Mutating a nanobody against a Burkholderia inclusion body protein

The target is an inclusion body protein from Burkholderia: MKVDPNSINLEKAAQSIQILAVIDTNYIKRSHPNPSLNAQNPTSIPSTALFMLNGHAPGVSSSEGNGNLGLKLNVGDKVSLMGTSLADNSGDAALIYHVQQYSGAQVFAPFTAVTIEQAGAASAAETPDLIATSAQSQVFQAFESVAKSAGSEYLATSFALYTRSQNRKSLFGYFFWVWQAAAA

The starting nanobody, numbered sequentially along its chain: QVQLVESGGGLVQAGGSLRLSCAASGFTVSEYNVGWYRQAPGKQRELVAAIFFFGGTEYADFVKGRFTISRGNAKNTVYLQMNSLSVEDTAVYYCATNKNRRYWNADGDYWGQGTQVTVSS

Every structure and binding outcome described here is computed rather than measured.

1. The first variant puts asparagine in place of both Tyr32 in the binder's CDR1 and Arg101 in its CDR3. Tyr32 has no lasting target contact, while Arg101 makes a backbone hydrogen bond to target Tyr102. The variant gives a gain in predicted affinity and becomes the working design. Asn101 keeps the backbone bond and adds a hydrogen bond to target Ser44, while Asn32 gains no lasting contact. The new bond may help, but the two mutations cannot be credited separately.

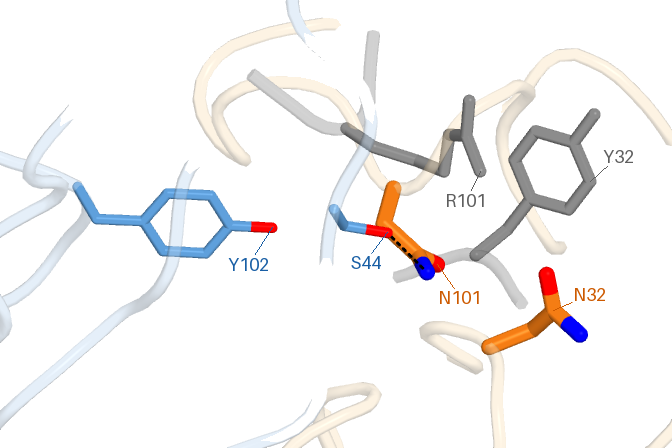
Asparagine in place of Tyr32 and Arg101, with old side chains gray, new ones orange, and target Ser44 and Tyr102 blue. Throughout, dashed lines are the polar contacts of just the one model drawn; some don't hold up in repeat predictions, and the text doesn't count them.

2. Tyrosine goes in place of binder Asn101, which hydrogen-bonds to target Ser44 and Tyr102. The effect on predicted binding is strongly negative, so Asn101 stays. No reliable bound arrangement emerges, leaving no contacts to interpret. A large ring may fit poorly where the small amide meets the serine.

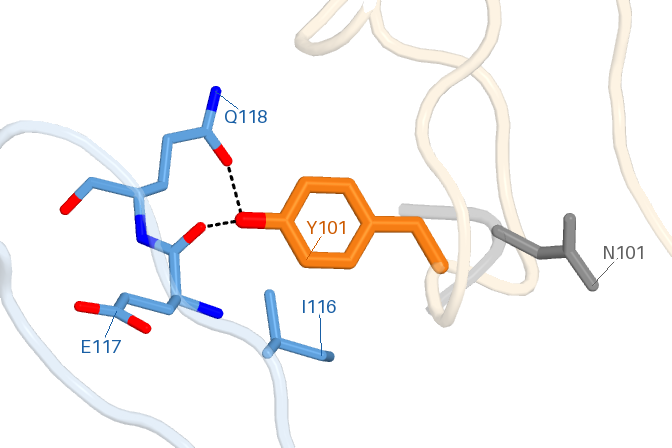
Tyrosine in place of Asn101, with the old binder laid onto the new pose and target Ile116, Glu117 and Gln118 drawn.

3. Methionine goes in place of Arg102 in CDR3. The arginine originally touches target Pro42, Ser158 and Phe176, but in the working design it makes only a backbone hydrogen bond to target Tyr102. This variant shows improved predicted binding and is carried forward. Met102 lies against target Pro42, Gln100, Ala156 and Phe176, a largely nonpolar patch that probably suits a hydrophobic side chain better than a charged one. Nearby, binder Asn100 gains a hydrogen bond to target Asn41, binder Tyr103 gains one to the backbone of target Gln40, and binder Asn101 settles against target Ser44. Binder Thr57 loses its backbone bond to target Tyr154.

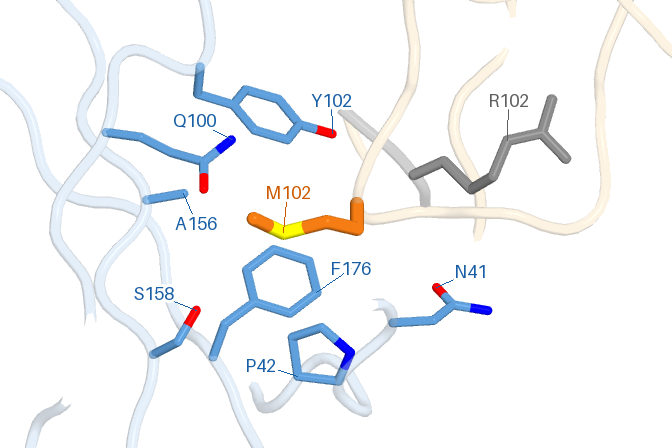
Methionine in place of Arg102, with target residues including Pro42, Gln100, Tyr102, Ala156 and Phe176.

4. The binder is changed by glutamate in place of Phe52, a CDR2 residue resting against target Tyr102, Ser103 and Tyr154. What follows for predicted binding is severe impairment, and Phe52 is kept. Glu52 touches only Tyr102 of those three. The likely cost is lost ring packing, together with a charge placed where water has limited access.

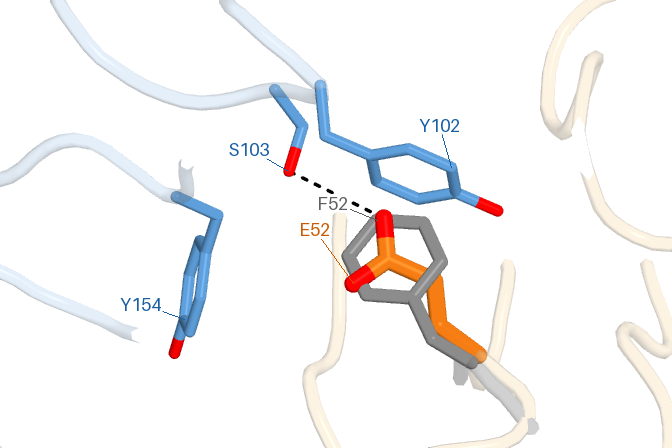
Glutamate in place of Phe52, with target Tyr102, Ser103 and Tyr154.

5. Glycine goes in place of binder Asn101, which now both touches and hydrogen-bonds to target Ser44, besides its backbone bond to target Tyr102. In this variant, the binder's modelled hold on the target is much weaker, and the working design stands. The backbone bond survives, but the Ser44 contacts vanish and binder Phe52 loses touch with target Tyr154. Glycine has no side chain to offer the serine, and its flexibility may also loosen the loop.

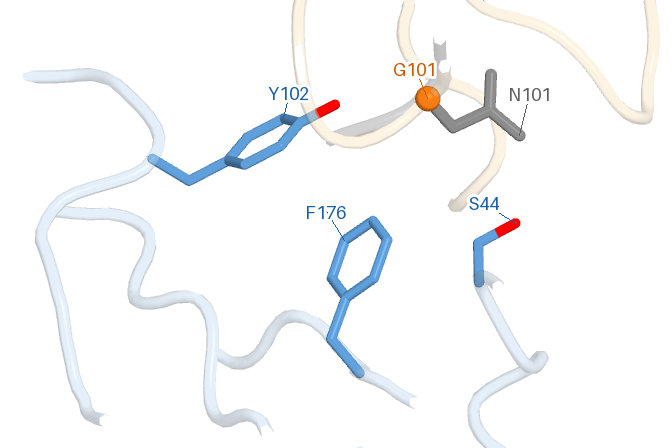
Glycine in place of Asn101, with target Ser44, Tyr102 and Phe176.

6. Serine goes in place of Trp104 in CDR3, which lies against target Tyr102 and Ser103 and hydrogen-bonds to that tyrosine's backbone. The prediction: a far worse binder, so Trp104 remains. The variant cannot be placed on the target with confidence. Serine can form hydrogen bonds, but presumably lacks the reach and broad surface of the indole ring.

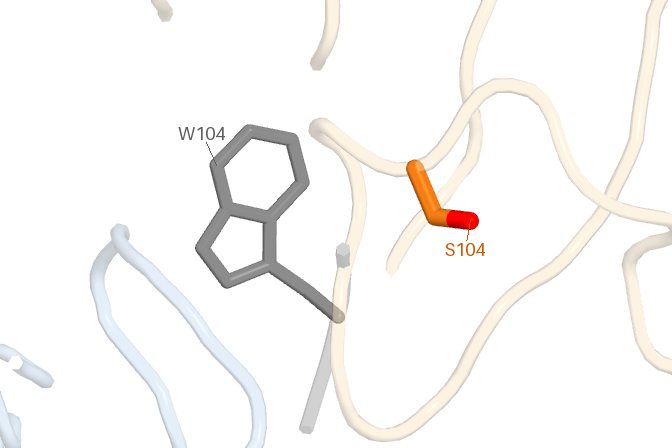
Serine in place of Trp104, with the old binder laid onto the new pose and no target residue near enough to draw.

7. This variant has serine in place of binder Met102 and histidine in place of binder Trp104. The methionine touches target Pro42, Gln100, Ala156 and Phe176, and the tryptophan touches target Tyr102 and Ser103. The pair gives a large loss in predicted affinity, and neither mutation is kept. The complex has no dependable geometry. Smaller, more polar side chains probably strip packing surface from CDR3, though each mutation's share is unknown.

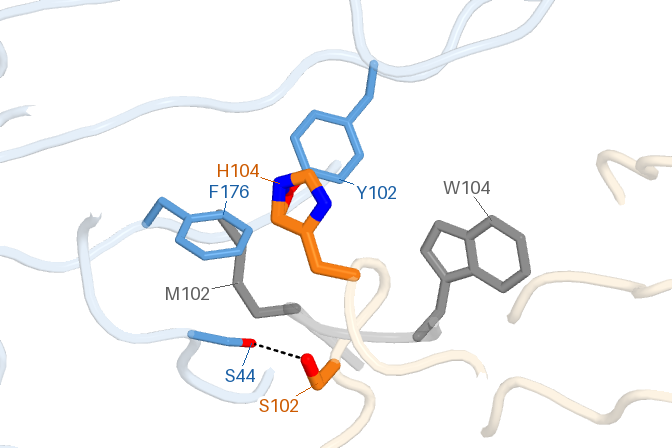
Serine in place of Met102 and histidine in place of Trp104, with the old binder laid onto the new pose and target Ser44, Tyr102 and Phe176 drawn.

8. Asparagine goes in place of binder Phe52, whose ring meets target Tyr102, Ser103 and Tyr154. The effect on computed binding is strongly negative, and Phe52 stays. The binder's placement becomes uncertain. Because asparagine is neutral, the result suggests that glutamate's charge is not the whole explanation in variant 4, and that losing the ring matters too.

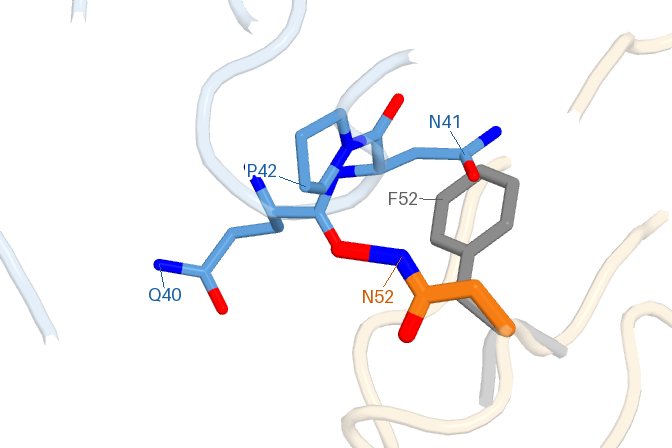
Asparagine in place of Phe52, with the old binder laid onto the new pose and target Gln40, Asn41 and Pro42 drawn.

9. Leucine goes in place of binder Phe52, at the same contact with target Tyr102, Ser103 and Tyr154. The variant shows greatly reduced predicted binding and is set aside. It yields no trustworthy binding mode. Leucine is hydrophobic, but branched and smaller, so nonpolar character alone seems insufficient. The target's tyrosines may favor phenylalanine's flat shape.

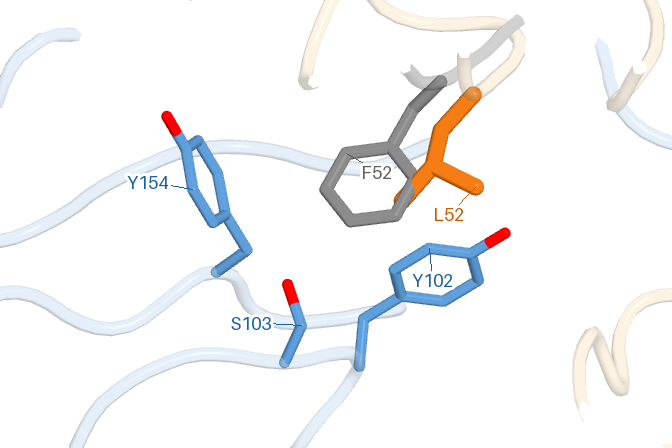
Leucine in place of Phe52, with target Tyr102, Ser103 and Tyr154.

10. The binder is changed by phenylalanine in place of Met102, which contacts target Pro42, Gln100, Ala156 and Phe176. What follows for predicted binding is enhancement, and this becomes the working design. Phe102 keeps all those partners except Ala156 and adds none, so the contacts alone do not explain the gain. A rigid ring may fit better against the target's proline and phenylalanine, while giving up less freedom on binding than methionine does.

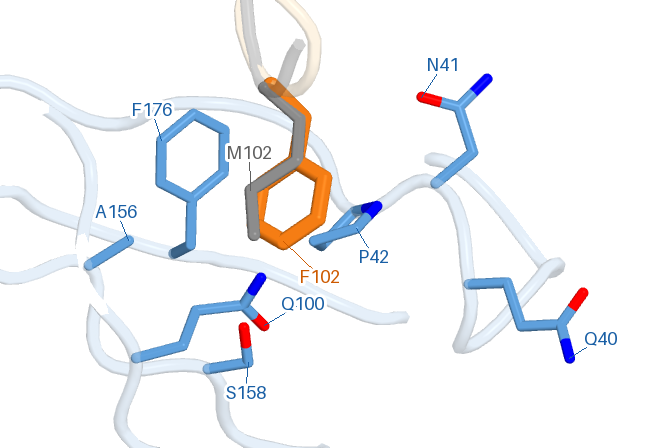
Phenylalanine in place of Met102, with target residues including Pro42, Gln100, Ala156 and Phe176.

11. Phenylalanine goes in place of binder Asn101, the partner of target Ser44 and Tyr102. In this variant, the binder's predicted hold is weaker, so Asn101 is retained. Phe101 still touches Ser44 and keeps the backbone bond to Tyr102, but the hydrogen bond to the serine is gone, and binder Phe53 loses contact with target Val178. This suggests that the polar bond adds something packing cannot replace. The contacts do not explain why tyrosine causes a larger drop in variant 2, which starts from an earlier design.

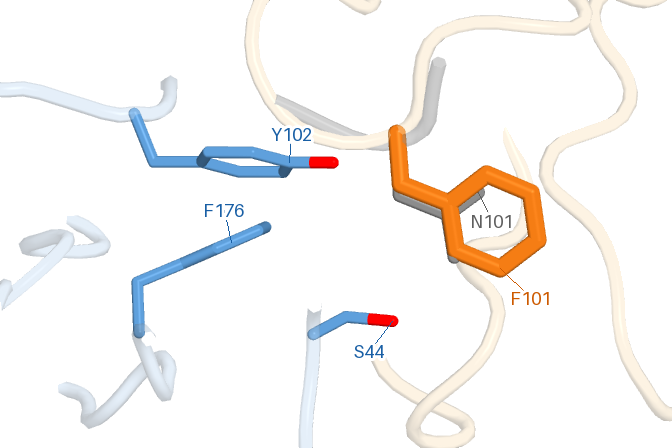
Phenylalanine in place of Asn101, with target Ser44, Tyr102 and Phe176.

12. Serine goes in place of binder Trp104, this time with Phe102 in the same loop. The tryptophan still covers target Tyr102 and Ser103 and bonds to the tyrosine's backbone. The computed result: a far worse binder, and the working design is unchanged. As in variant 6, no convincing complex emerges. The ring at binder position 102 apparently cannot make up for the missing indole.

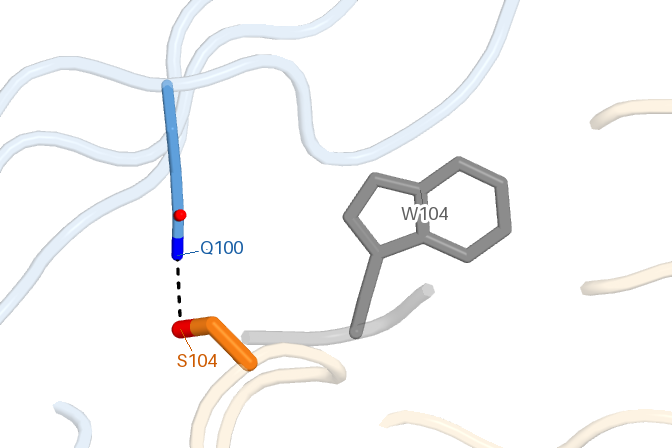
Serine in place of Trp104, with the old binder laid onto the new pose and target Gln100 drawn.

13. This variant has tryptophan in place of Phe52 and leucine in place of Phe53, both in CDR2. Phe52 touches target Tyr102, Ser103 and Tyr154, and Phe53 touches target Ser44, Phe176 and Val178. The pair brings a large loss in predicted affinity, and both phenylalanines stay. The bound position is too uncertain to read. Tryptophan may crowd its site or leucine may underfill its own, but neither mutation is tested alone.

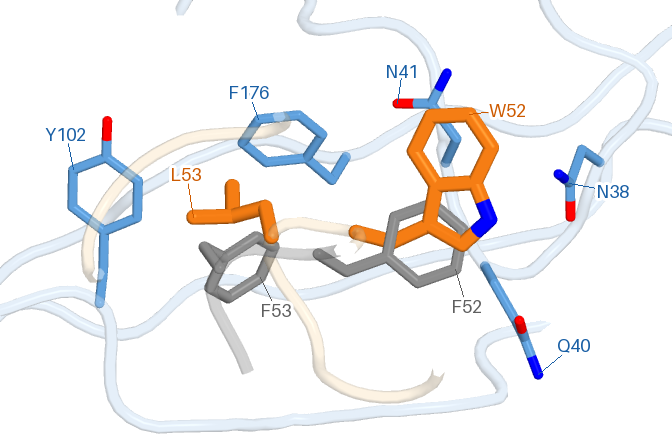
Tryptophan in place of Phe52 and leucine in place of Phe53, with the old binder laid onto the new pose and target Asn38, Gln40, Asn41, Tyr102 and Phe176 drawn.

14. Leucine goes in place of Phe54 in CDR2, which rests on target Tyr102, Tyr154 and Val178. The effect on expected binding is strongly negative, so Phe54 is kept. No well-defined complex results. As at position 52, leucine probably cannot reproduce the contact that a flat ring makes with the target's tyrosines.

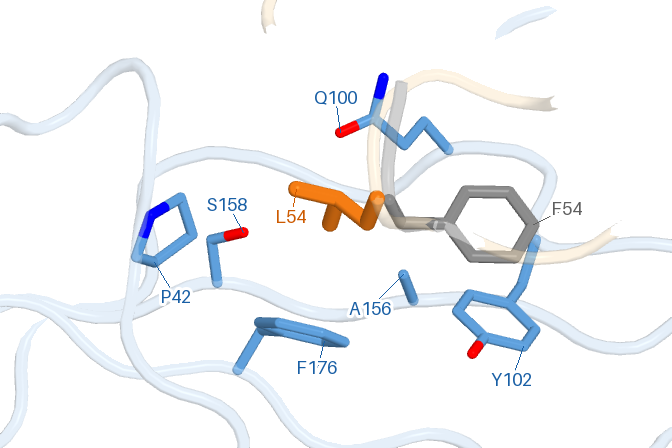
Leucine in place of Phe54, with the old binder laid onto the new pose and target residues including Pro42, Gln100, Tyr102 and Phe176.

15. Glycine goes in place of binder Phe102, which lies against target Pro42, Gln100 and Phe176. In this variant, the binder's modelled hold is much weaker, and Phe102 remains. Gly102 only grazes target Tyr102 and Phe176, and binder Phe52 loses contact with target Tyr154. Removing the side chain likely leaves the nonpolar patch uncovered and makes CDR3 more mobile.

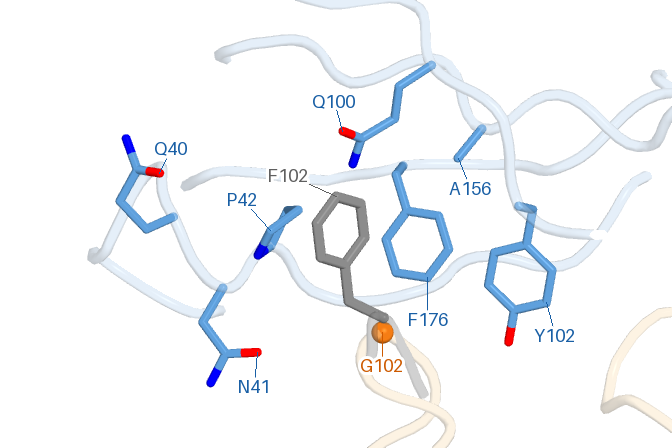
Glycine in place of Phe102, with target residues including Pro42, Gln100, Tyr102 and Phe176.

The best design overall is variant 10, with asparagine in place of Tyr32 and Arg101 and phenylalanine in place of Arg102. It is predicted to bind far better than the starting nanobody, and its interface is modelled with confidence.

Its sequence is: QVQLVESGGGLVQAGGSLRLSCAASGFTVSENNVGWYRQAPGKQRELVAAIFFFGGTEYADFVKGRFTISRGNAKNTVYLQMNSLSVEDTAVYYCATNKNNFYWNADGDYWGQGTQVTVSS

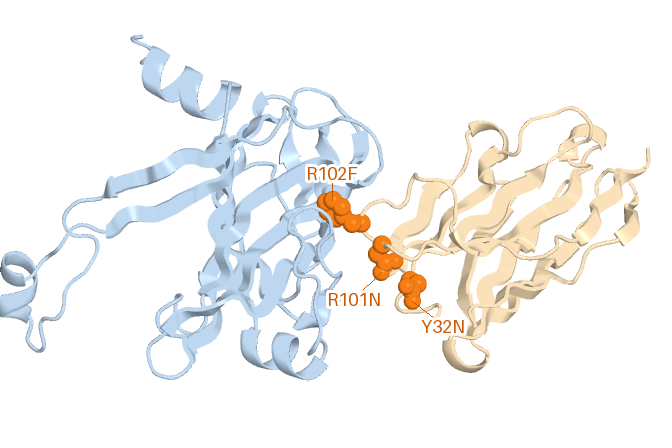
The whole final complex, with the target pale blue, the binder pale orange, and the side chains that differ from the start as orange spheres.

Against this target, the predictions favor an aromatic binding face supported by hydrogen bonds. In CDR2, they favor phenylalanine at positions 52 and 54, against target Tyr102 and Tyr154. Binder Phe53 covers target Ser44, Phe176 and Val178, although its own contribution is not isolated. In CDR3, they favor asparagine at 101 to bond with target Ser44, and tryptophan at 104 over target Tyr102 and Ser103. Binder position 102 does best with a large hydrophobic side chain against target Pro42 and Phe176, with phenylalanine ahead of methionine and methionine ahead of arginine. Binder Asn33, Glu58, Asn100 and Tyr103 supply further hydrogen bonds, whose importance is untested.

The predictions disfavor glutamate or asparagine at binder position 52, leucine at 52 or 54, serine at 104, and glycine at 101 or 102. They also disfavor phenylalanine and tyrosine at 101, where a small polar amide appears to suit the target better than another ring.